# Fitting a nanobody to a thioredoxin family protein

The starting design is a 126-residue nanobody that lays its CDR3 loop along a strand of its target, a thioredoxin family protein from Pseudomonadota, and cups the neighbouring helix. Nothing here has been tested in the lab: the structures and all effects on binding are computed predictions.

Target sequence: MPLKQFLSTPLLVLFLWSYAGVANAAELLVVEQPNCPYCDRFHAEIAPAYPNTVEGRRAPLRIVQLGDPIENIKPATVTPTFILVDNNQEVDRLVGYPGDDYFWFLIGEMLQKLPQ

Starting nanobody: DVQLVESGGGLVQAGGSLRVSCAASGRIFSSTVIGWFRQAPGKEREFVAAIFWGSGNTYYADSVKGRFTISRDSAKNTVYLQMNSLKPEDTAVYYCAALPVRREGSTYYVLDDLYWGQGTQVTVSS

Predicted starting complex, target first:
Amino acid sequence: MPLKQFLSTPLLVLFLWSYAGVANAAELLVVEQPNCPYCDRFHAEIAPAYPNTVEGRRAPLRIVQLGDPIENIKPATVTPTFILVDNNQEVDRLVGYPGDDYFWFLIGEMLQKLPQ
Amino acid sequence: DVQLVESGGGLVQAGGSLRVSCAASGRIFSSTVIGWFRQAPGKEREFVAAIFWGSGNTYYADSVKGRFTISRDSAKNTVYLQMNSLKPEDTAVYYCAALPVRREGSTYYVLDDLYWGQGTQVTVSS
């Protein structure tokens, strides 16, 4: 009875690694503050639709207040600042909100730097 | 400090083609985005297409994908919008706009609001 063939550790490790490797690795941070007109524009024009886009599924949005520490990320000094993070490392950042249509263009350029 | 001049608008029948141009002068960064917007009578101005000056990467509104092509000629500092399979719904004033962006390493800085051209009229008759 060849029980050793049914207990192949490499197959089980591959399954577990595949599940862990699919875990959410990228985020788009929005550094904002109260009384920020361009932050208000972003929240009116982009944020409601963002989770339902290819971009938003690739890098889910996380809101951060100006001055709050972010591990491994240089502080922002201007609001809004958009920071693309992958594996807890900054990939790119966008300082300032360029308006809704140009936002998608610039974020799209940043996202192309993520591994496929 | 960027000046934009559109040209090439006119009257065209539905199904026809037209090419509009946007001549840019002044300082253009490789990271600058130049694009087209349009405003139809009684409607808000809407995005049409944009091109990243340095890389040549493009983006299109869904309503024009497959019919319009944006391109640039860096030697002439000019952006083109080739409009094919035109529909009466494409009738609008077409505006060229530039977003001054500076890239320093991994950081993009939005430097100013959009610079706008004066617009060119495109009329598509049925």

Numbering runs sequentially along each chain, without an antibody scheme. Binder Ser106, Tyr108 and Val110 form backbone hydrogen bonds with the target strand at Arg93 and Val95. On the helix, target Tyr102 sits among binder Val33, Phe37, Leu99 and Leu114, while target Phe105 meets binder Val33, Phe52 and Tyr59.

Each design is built from and compared with the reference, meaning the best design so far, initially this starting nanobody.

## CDR1 and the target helix

Tyrosine in place of Gly35, in the binder's CDR1, is predicted to impair binding severely. The glycine's backbone forms a hydrogen bond with target Tyr102, and a large ring here probably competes for the space that tyrosine occupies. The variant cannot be placed reliably on the target, so the clash remains an inference.

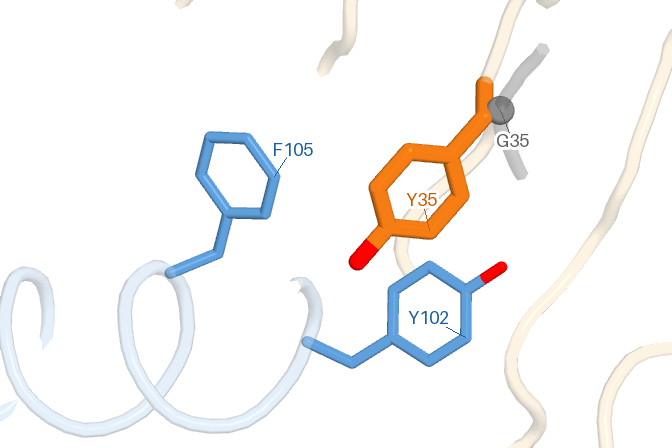
Tyrosine in place of Gly35 near target Tyr102 and Phe105, with the old residue gray, the new one orange and the target's residues blue. In every panel, a dashed line is a polar contact in that particular model; some don't hold up in repeat predictions, and the text doesn't count them.

## CDR3 along the target strand

With lysine in place of Thr107 in CDR3, the prediction is impaired binding. Both side chains lie against target Arg93, so the lysine may suffer from bringing one positive charge beside another. A new contact between binder Phe52 and target Leu106 does not make up the difference.

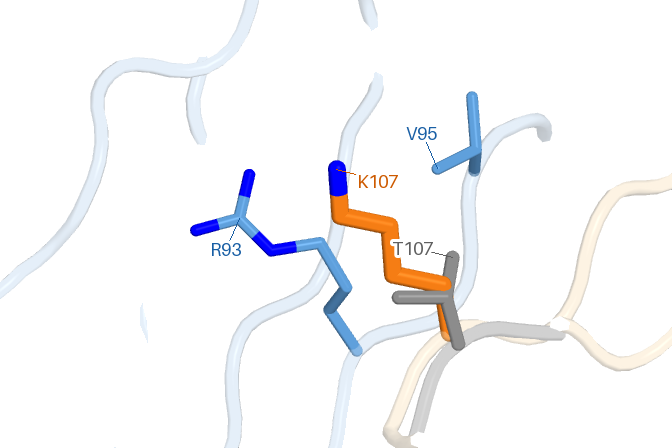
Lysine in place of Thr107, with target Arg93 and Val95.

The opposite charge, aspartate in place of Thr107, is also predicted to impair binding. It still touches target Arg93 and gains a salt bridge to Lys74, but sits near the target's acidic Glu90 and Asp92, and binder Ser106 loses its backbone bond to Arg93. This patch of mixed charges seems to suit neutral threonine better than either charged replacement.

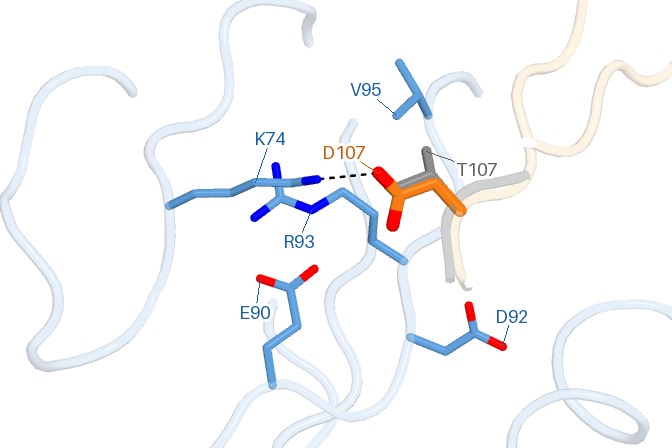
Aspartate in place of Thr107, among target Lys74, Glu90, Asp92 and Arg93.

Proline in place of Tyr108, one step along CDR3, is predicted to impair binding greatly. The tyrosine rests against target Asp92, Leu94 and Met110 while its backbone pairs with Arg93 and Val95. No dependable bound structure emerges for the variant, but proline lacks an amide hydrogen and restricts the backbone, which would plausibly break that pairing.

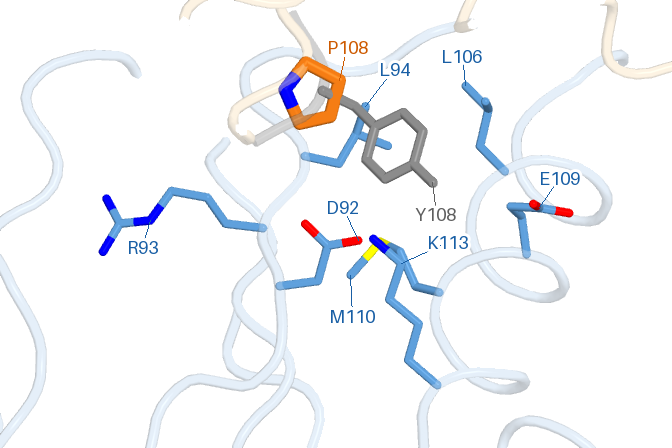
Proline in place of Tyr108, near target Asp92, Arg93, Leu94 and Met110.

The next design combines methionine in place of Ala50 in CDR2 with aspartate in place of Thr107 and threonine in place of Val110 in CDR3, and is predicted to impair binding sharply. In the reference, Ala50 only grazes target Tyr102 and Phe105, while Val110 pairs with target Val95 and touches Gly96 and Pro98. The variant's placement is too uncertain to reveal new contacts. The aspartate is already unfavorable alone; bulk at 50 and polarity at 110 may add to the cost, but their shares cannot be separated.

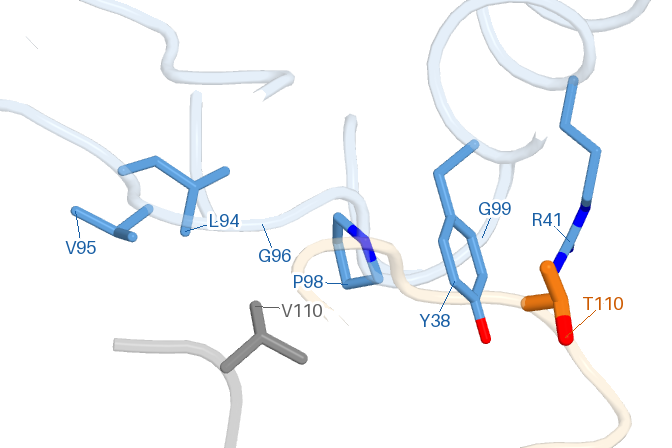
Threonine in place of Val110, overlaid on the reference's pose near target Leu94, Val95, Gly96 and Pro98.

Methionine in place of Tyr108 is predicted to improve binding. It preserves the backbone bonds to target Arg93 and Val95 and the contacts with Leu94 and Met110, and trades Asp92 for Leu106. A flexible, nonpolar side chain probably fits this greasy patch between strand and helix better than tyrosine does. Binder Phe52 and Val101 also reach target Leu106, and binder Arg103 gains a salt bridge to target Asp92. This design becomes the reference.

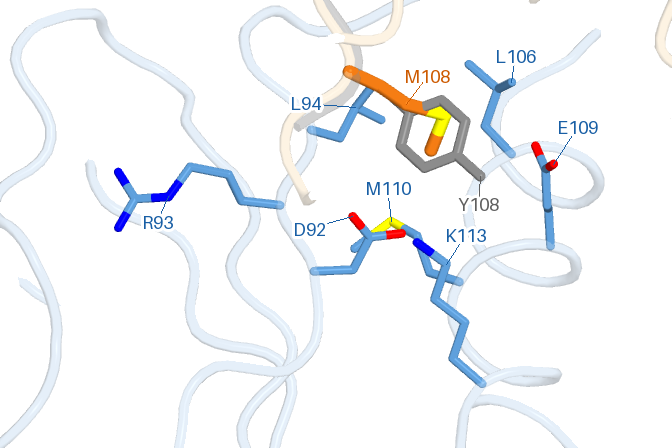
Methionine in place of Tyr108, with target Arg93, Leu94, Leu106 and Met110.

Putting tyrosine in place of Val110 is predicted to impair binding by a wide margin. The valine nestles against target Leu94, Gly96 and Pro98. Tyrosine reaches target Tyr97 and bonds to its backbone, but gives up Leu94 and the backbone pairing with Val95. The reference's hydrogen bond from binder Thr107 to target Lys74 also disappears, as does the contact of binder Leu114 with target Asp101. The ring seems to fit poorly where the loop meets the strand, and valine stays.

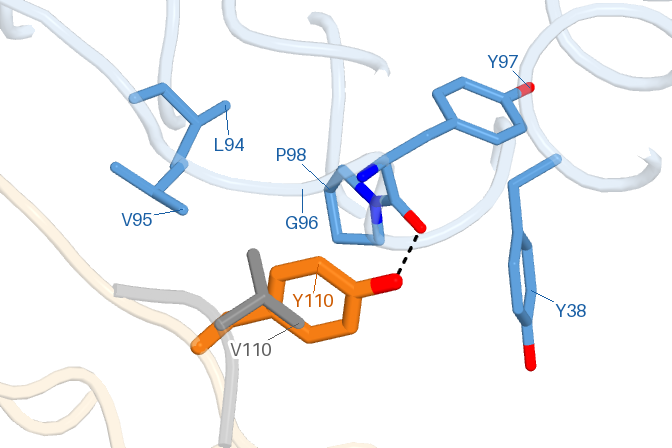
Tyrosine in place of Val110, beside target Leu94, Val95, Tyr97 and Pro98.

## The flanks of the paired strand

Proline in place of Leu114, near the end of CDR3, is predicted to improve binding greatly. Leucine touches target Asp101 and Tyr102, whereas proline lies against Pro98 and Tyr102. Next door, binder Asp113 gains contact with target Tyr38 and a salt bridge to Arg41, and the backbone of binder Val33 now bonds to target Tyr102. Proline's rigid ring may hold the loop in a shape that favors these contacts, even though binder Phe52 draws back from target Phe105, Leu106 and Glu109. Pro114 joins Met108 in the reference.

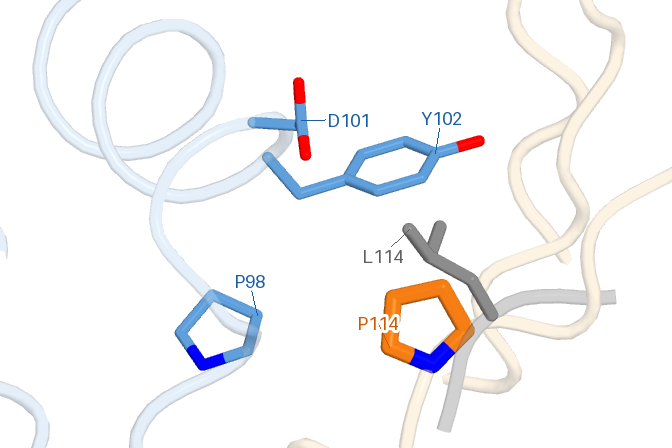
Proline in place of Leu114, with target Pro98, Asp101 and Tyr102.

Leucine in place of Ile34 in CDR1, together with isoleucine in place of Arg103 and threonine in place of Ser106 in CDR3, is predicted to improve binding. Position 34 hardly meets target Tyr102 either way. Ile103 has no lasting target contact, so the salt bridge to Asp92 goes, but so does a possible repulsion from target Lys113. Thr106 keeps the backbone bond to target Arg93 and adds contact with Asp92. No single substitution can take the credit, and all three pass into the reference.

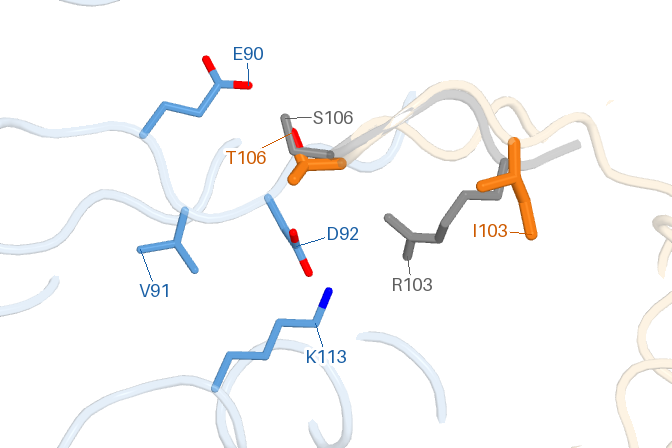
Threonine in place of Ser106 and isoleucine in place of Arg103, near target Glu90, Val91, Asp92 and Lys113.

Tryptophan in place of Asp113 in CDR3 leaves predicted binding about the same. The aspartate's hydrogen bond to target Tyr38 and salt bridge to Arg41 give way to broad contact with those residues and with Tyr97, Pro98 and Gly99. The added surface apparently offsets the lost polar bonds, and the reference keeps aspartate.

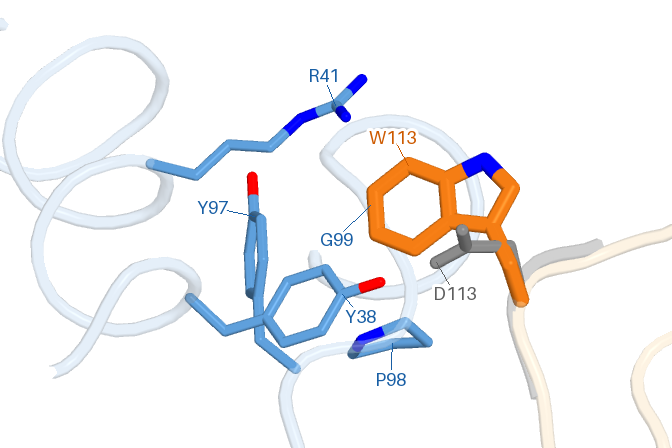
Tryptophan in place of Asp113, with target Tyr38, Arg41, Tyr97 and Pro98.

## The helix face and the adjoining groove

A design with tryptophan in place of Tyr59 in CDR2, tryptophan in place of Met108 and phenylalanine in place of Val110 is predicted to impair binding heavily. The contacts do not explain why. Position 59 still meets target Phe105 and Glu109, and 108 still meets Leu94 and Leu106. The strand pairing survives, and Phe110 even adds contact with target Val95 and Leu106. The earlier tyrosine casts suspicion on a ring at 110, but this design does not isolate it.

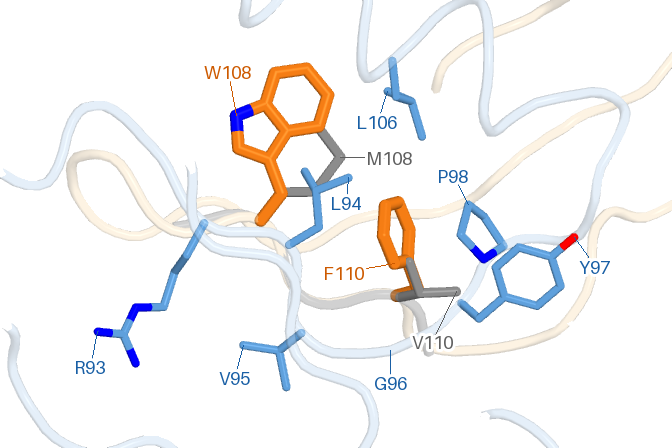
Phenylalanine in place of Val110 and tryptophan in place of Met108, with target Leu94, Val95, Pro98 and Leu106.

Restoring isoleucine in place of Leu34 makes no appreciable difference to predicted binding. Both residues merely brush target Tyr102. This suggests that the earlier three-way gain comes from position 103, position 106 or both. Leu34 remains in the reference.

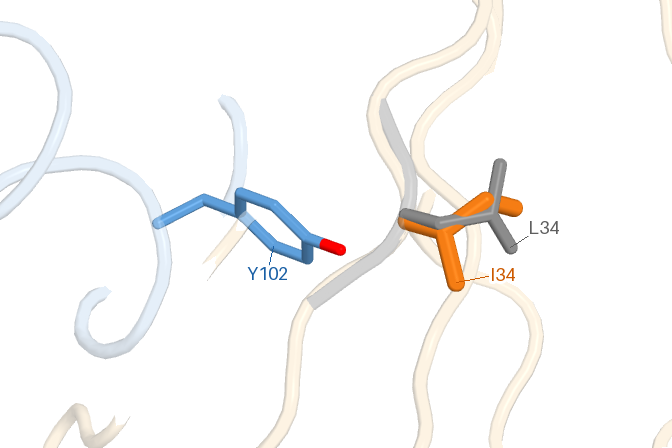
Isoleucine in place of Leu34, near target Tyr102.

Threonine in place of Val33, also in CDR1, is predicted to impair binding. The backbone hydrogen bond to target Tyr102 persists, but the snug contact with that residue is lost. Threonine has nearly valine's shape, with a hydroxyl replacing a methyl, so the position appears to prefer a nonpolar surface.

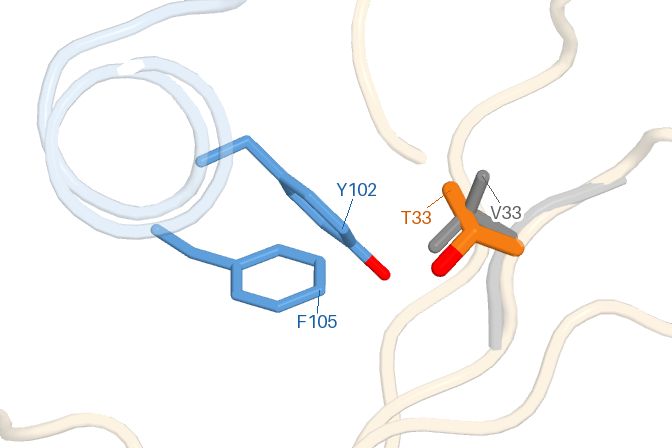
Threonine in place of Val33, with target Tyr102 and Phe105.

Predicted binding holds roughly steady with leucine in place of Val33, isoleucine in place of Phe52 in CDR2 and tryptophan in place of Met108. Leu33 keeps valine's interactions with target Tyr102 and adds Phe105, while Ile52 loses a marginal touch on Phe105. Trp108 retains the strand pairing and target Leu106 but leaves Leu94, and binder Gly35 loses its bond to Tyr102. Gains and losses may cancel. Tryptophan at 108 is tolerated in this company, but the reference is unchanged.

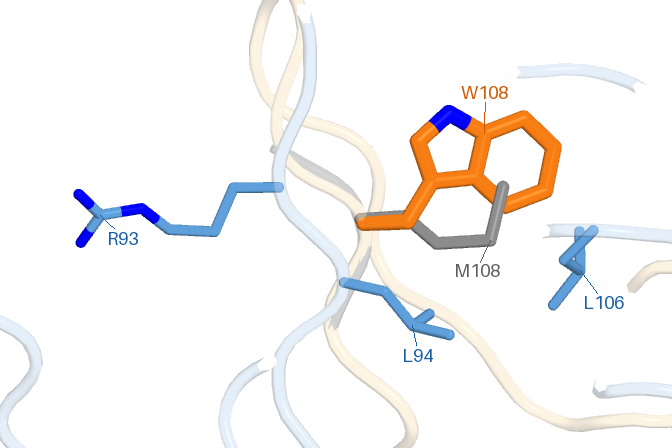
Tryptophan in place of Met108, with target Arg93, Leu94 and Leu106.

On its own, isoleucine in place of Phe52 is predicted to leave binding much as it is. In this reference the phenylalanine only skims target Phe105, and isoleucine makes no persistent contact, so there is probably little to lose. Phe52 stays.

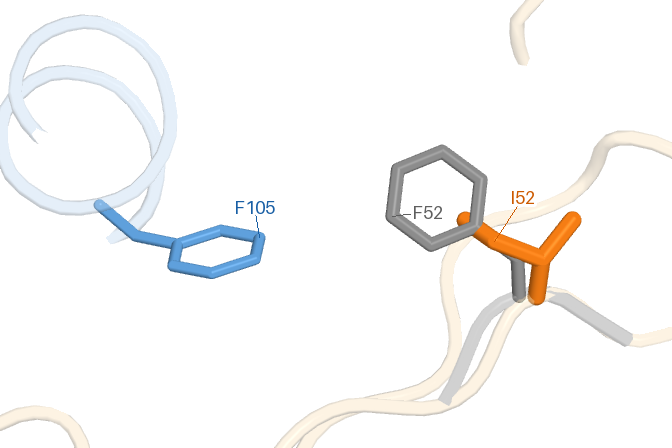
Isoleucine in place of Phe52, near target Phe105.

## The whole interface

The best design carries Leu34, Ile103, Thr106, Met108 and Pro114. Together these substitutions are predicted to improve binding greatly over the start, and the interface is modelled with confidence.

Final nanobody: DVQLVESGGGLVQAGGSLRVSCAASGRIFSSTVLGWFRQAPGKEREFVAAIFWGSGNTYYADSVKGRFTISRDSAKNTVYLQMNSLKPEDTAVYYCAALPVRIEGTTMYVLDDPYWGQGTQVTVSS

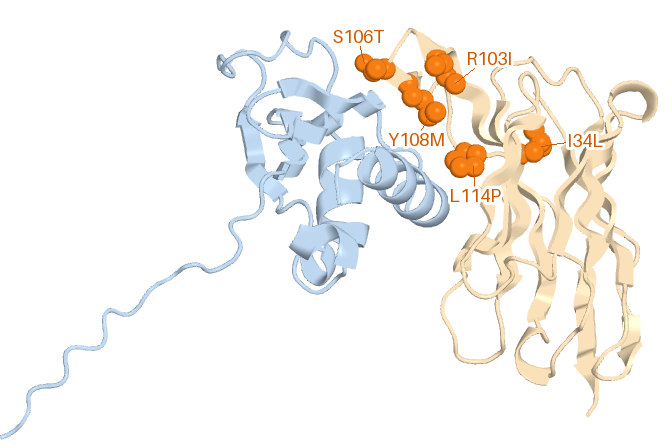
The final complex, with the target pale blue, the binder pale orange and side chains that differ from the start as orange spheres.

Along the target strand, the predictions favor a CDR3 that pairs its backbone with Arg93 and Val95 through binder positions 106, 108 and 110. They favor neutral threonine at 107, a nonpolar side chain such as methionine at 108 facing target Leu94 and Leu106, and compact valine at 110. Isoleucine at 103 and threonine at 106 are supported only in combination.

Around target Tyr102, they favor a close, largely nonpolar pocket, with valine at binder position 33, glycine at 35 and proline at 114. Binder Phe37 and Leu99 also line it, though neither is varied here. Position 113 can meet target Tyr38 and Arg41 with either aspartate or tryptophan, and positions 34 and 52 tolerate the hydrophobic swaps tried.

The predictions argue against bulk at binder position 35, a polar side chain at 33, either charge at 107, proline at 108 within the paired strand, and an aromatic ring at 110.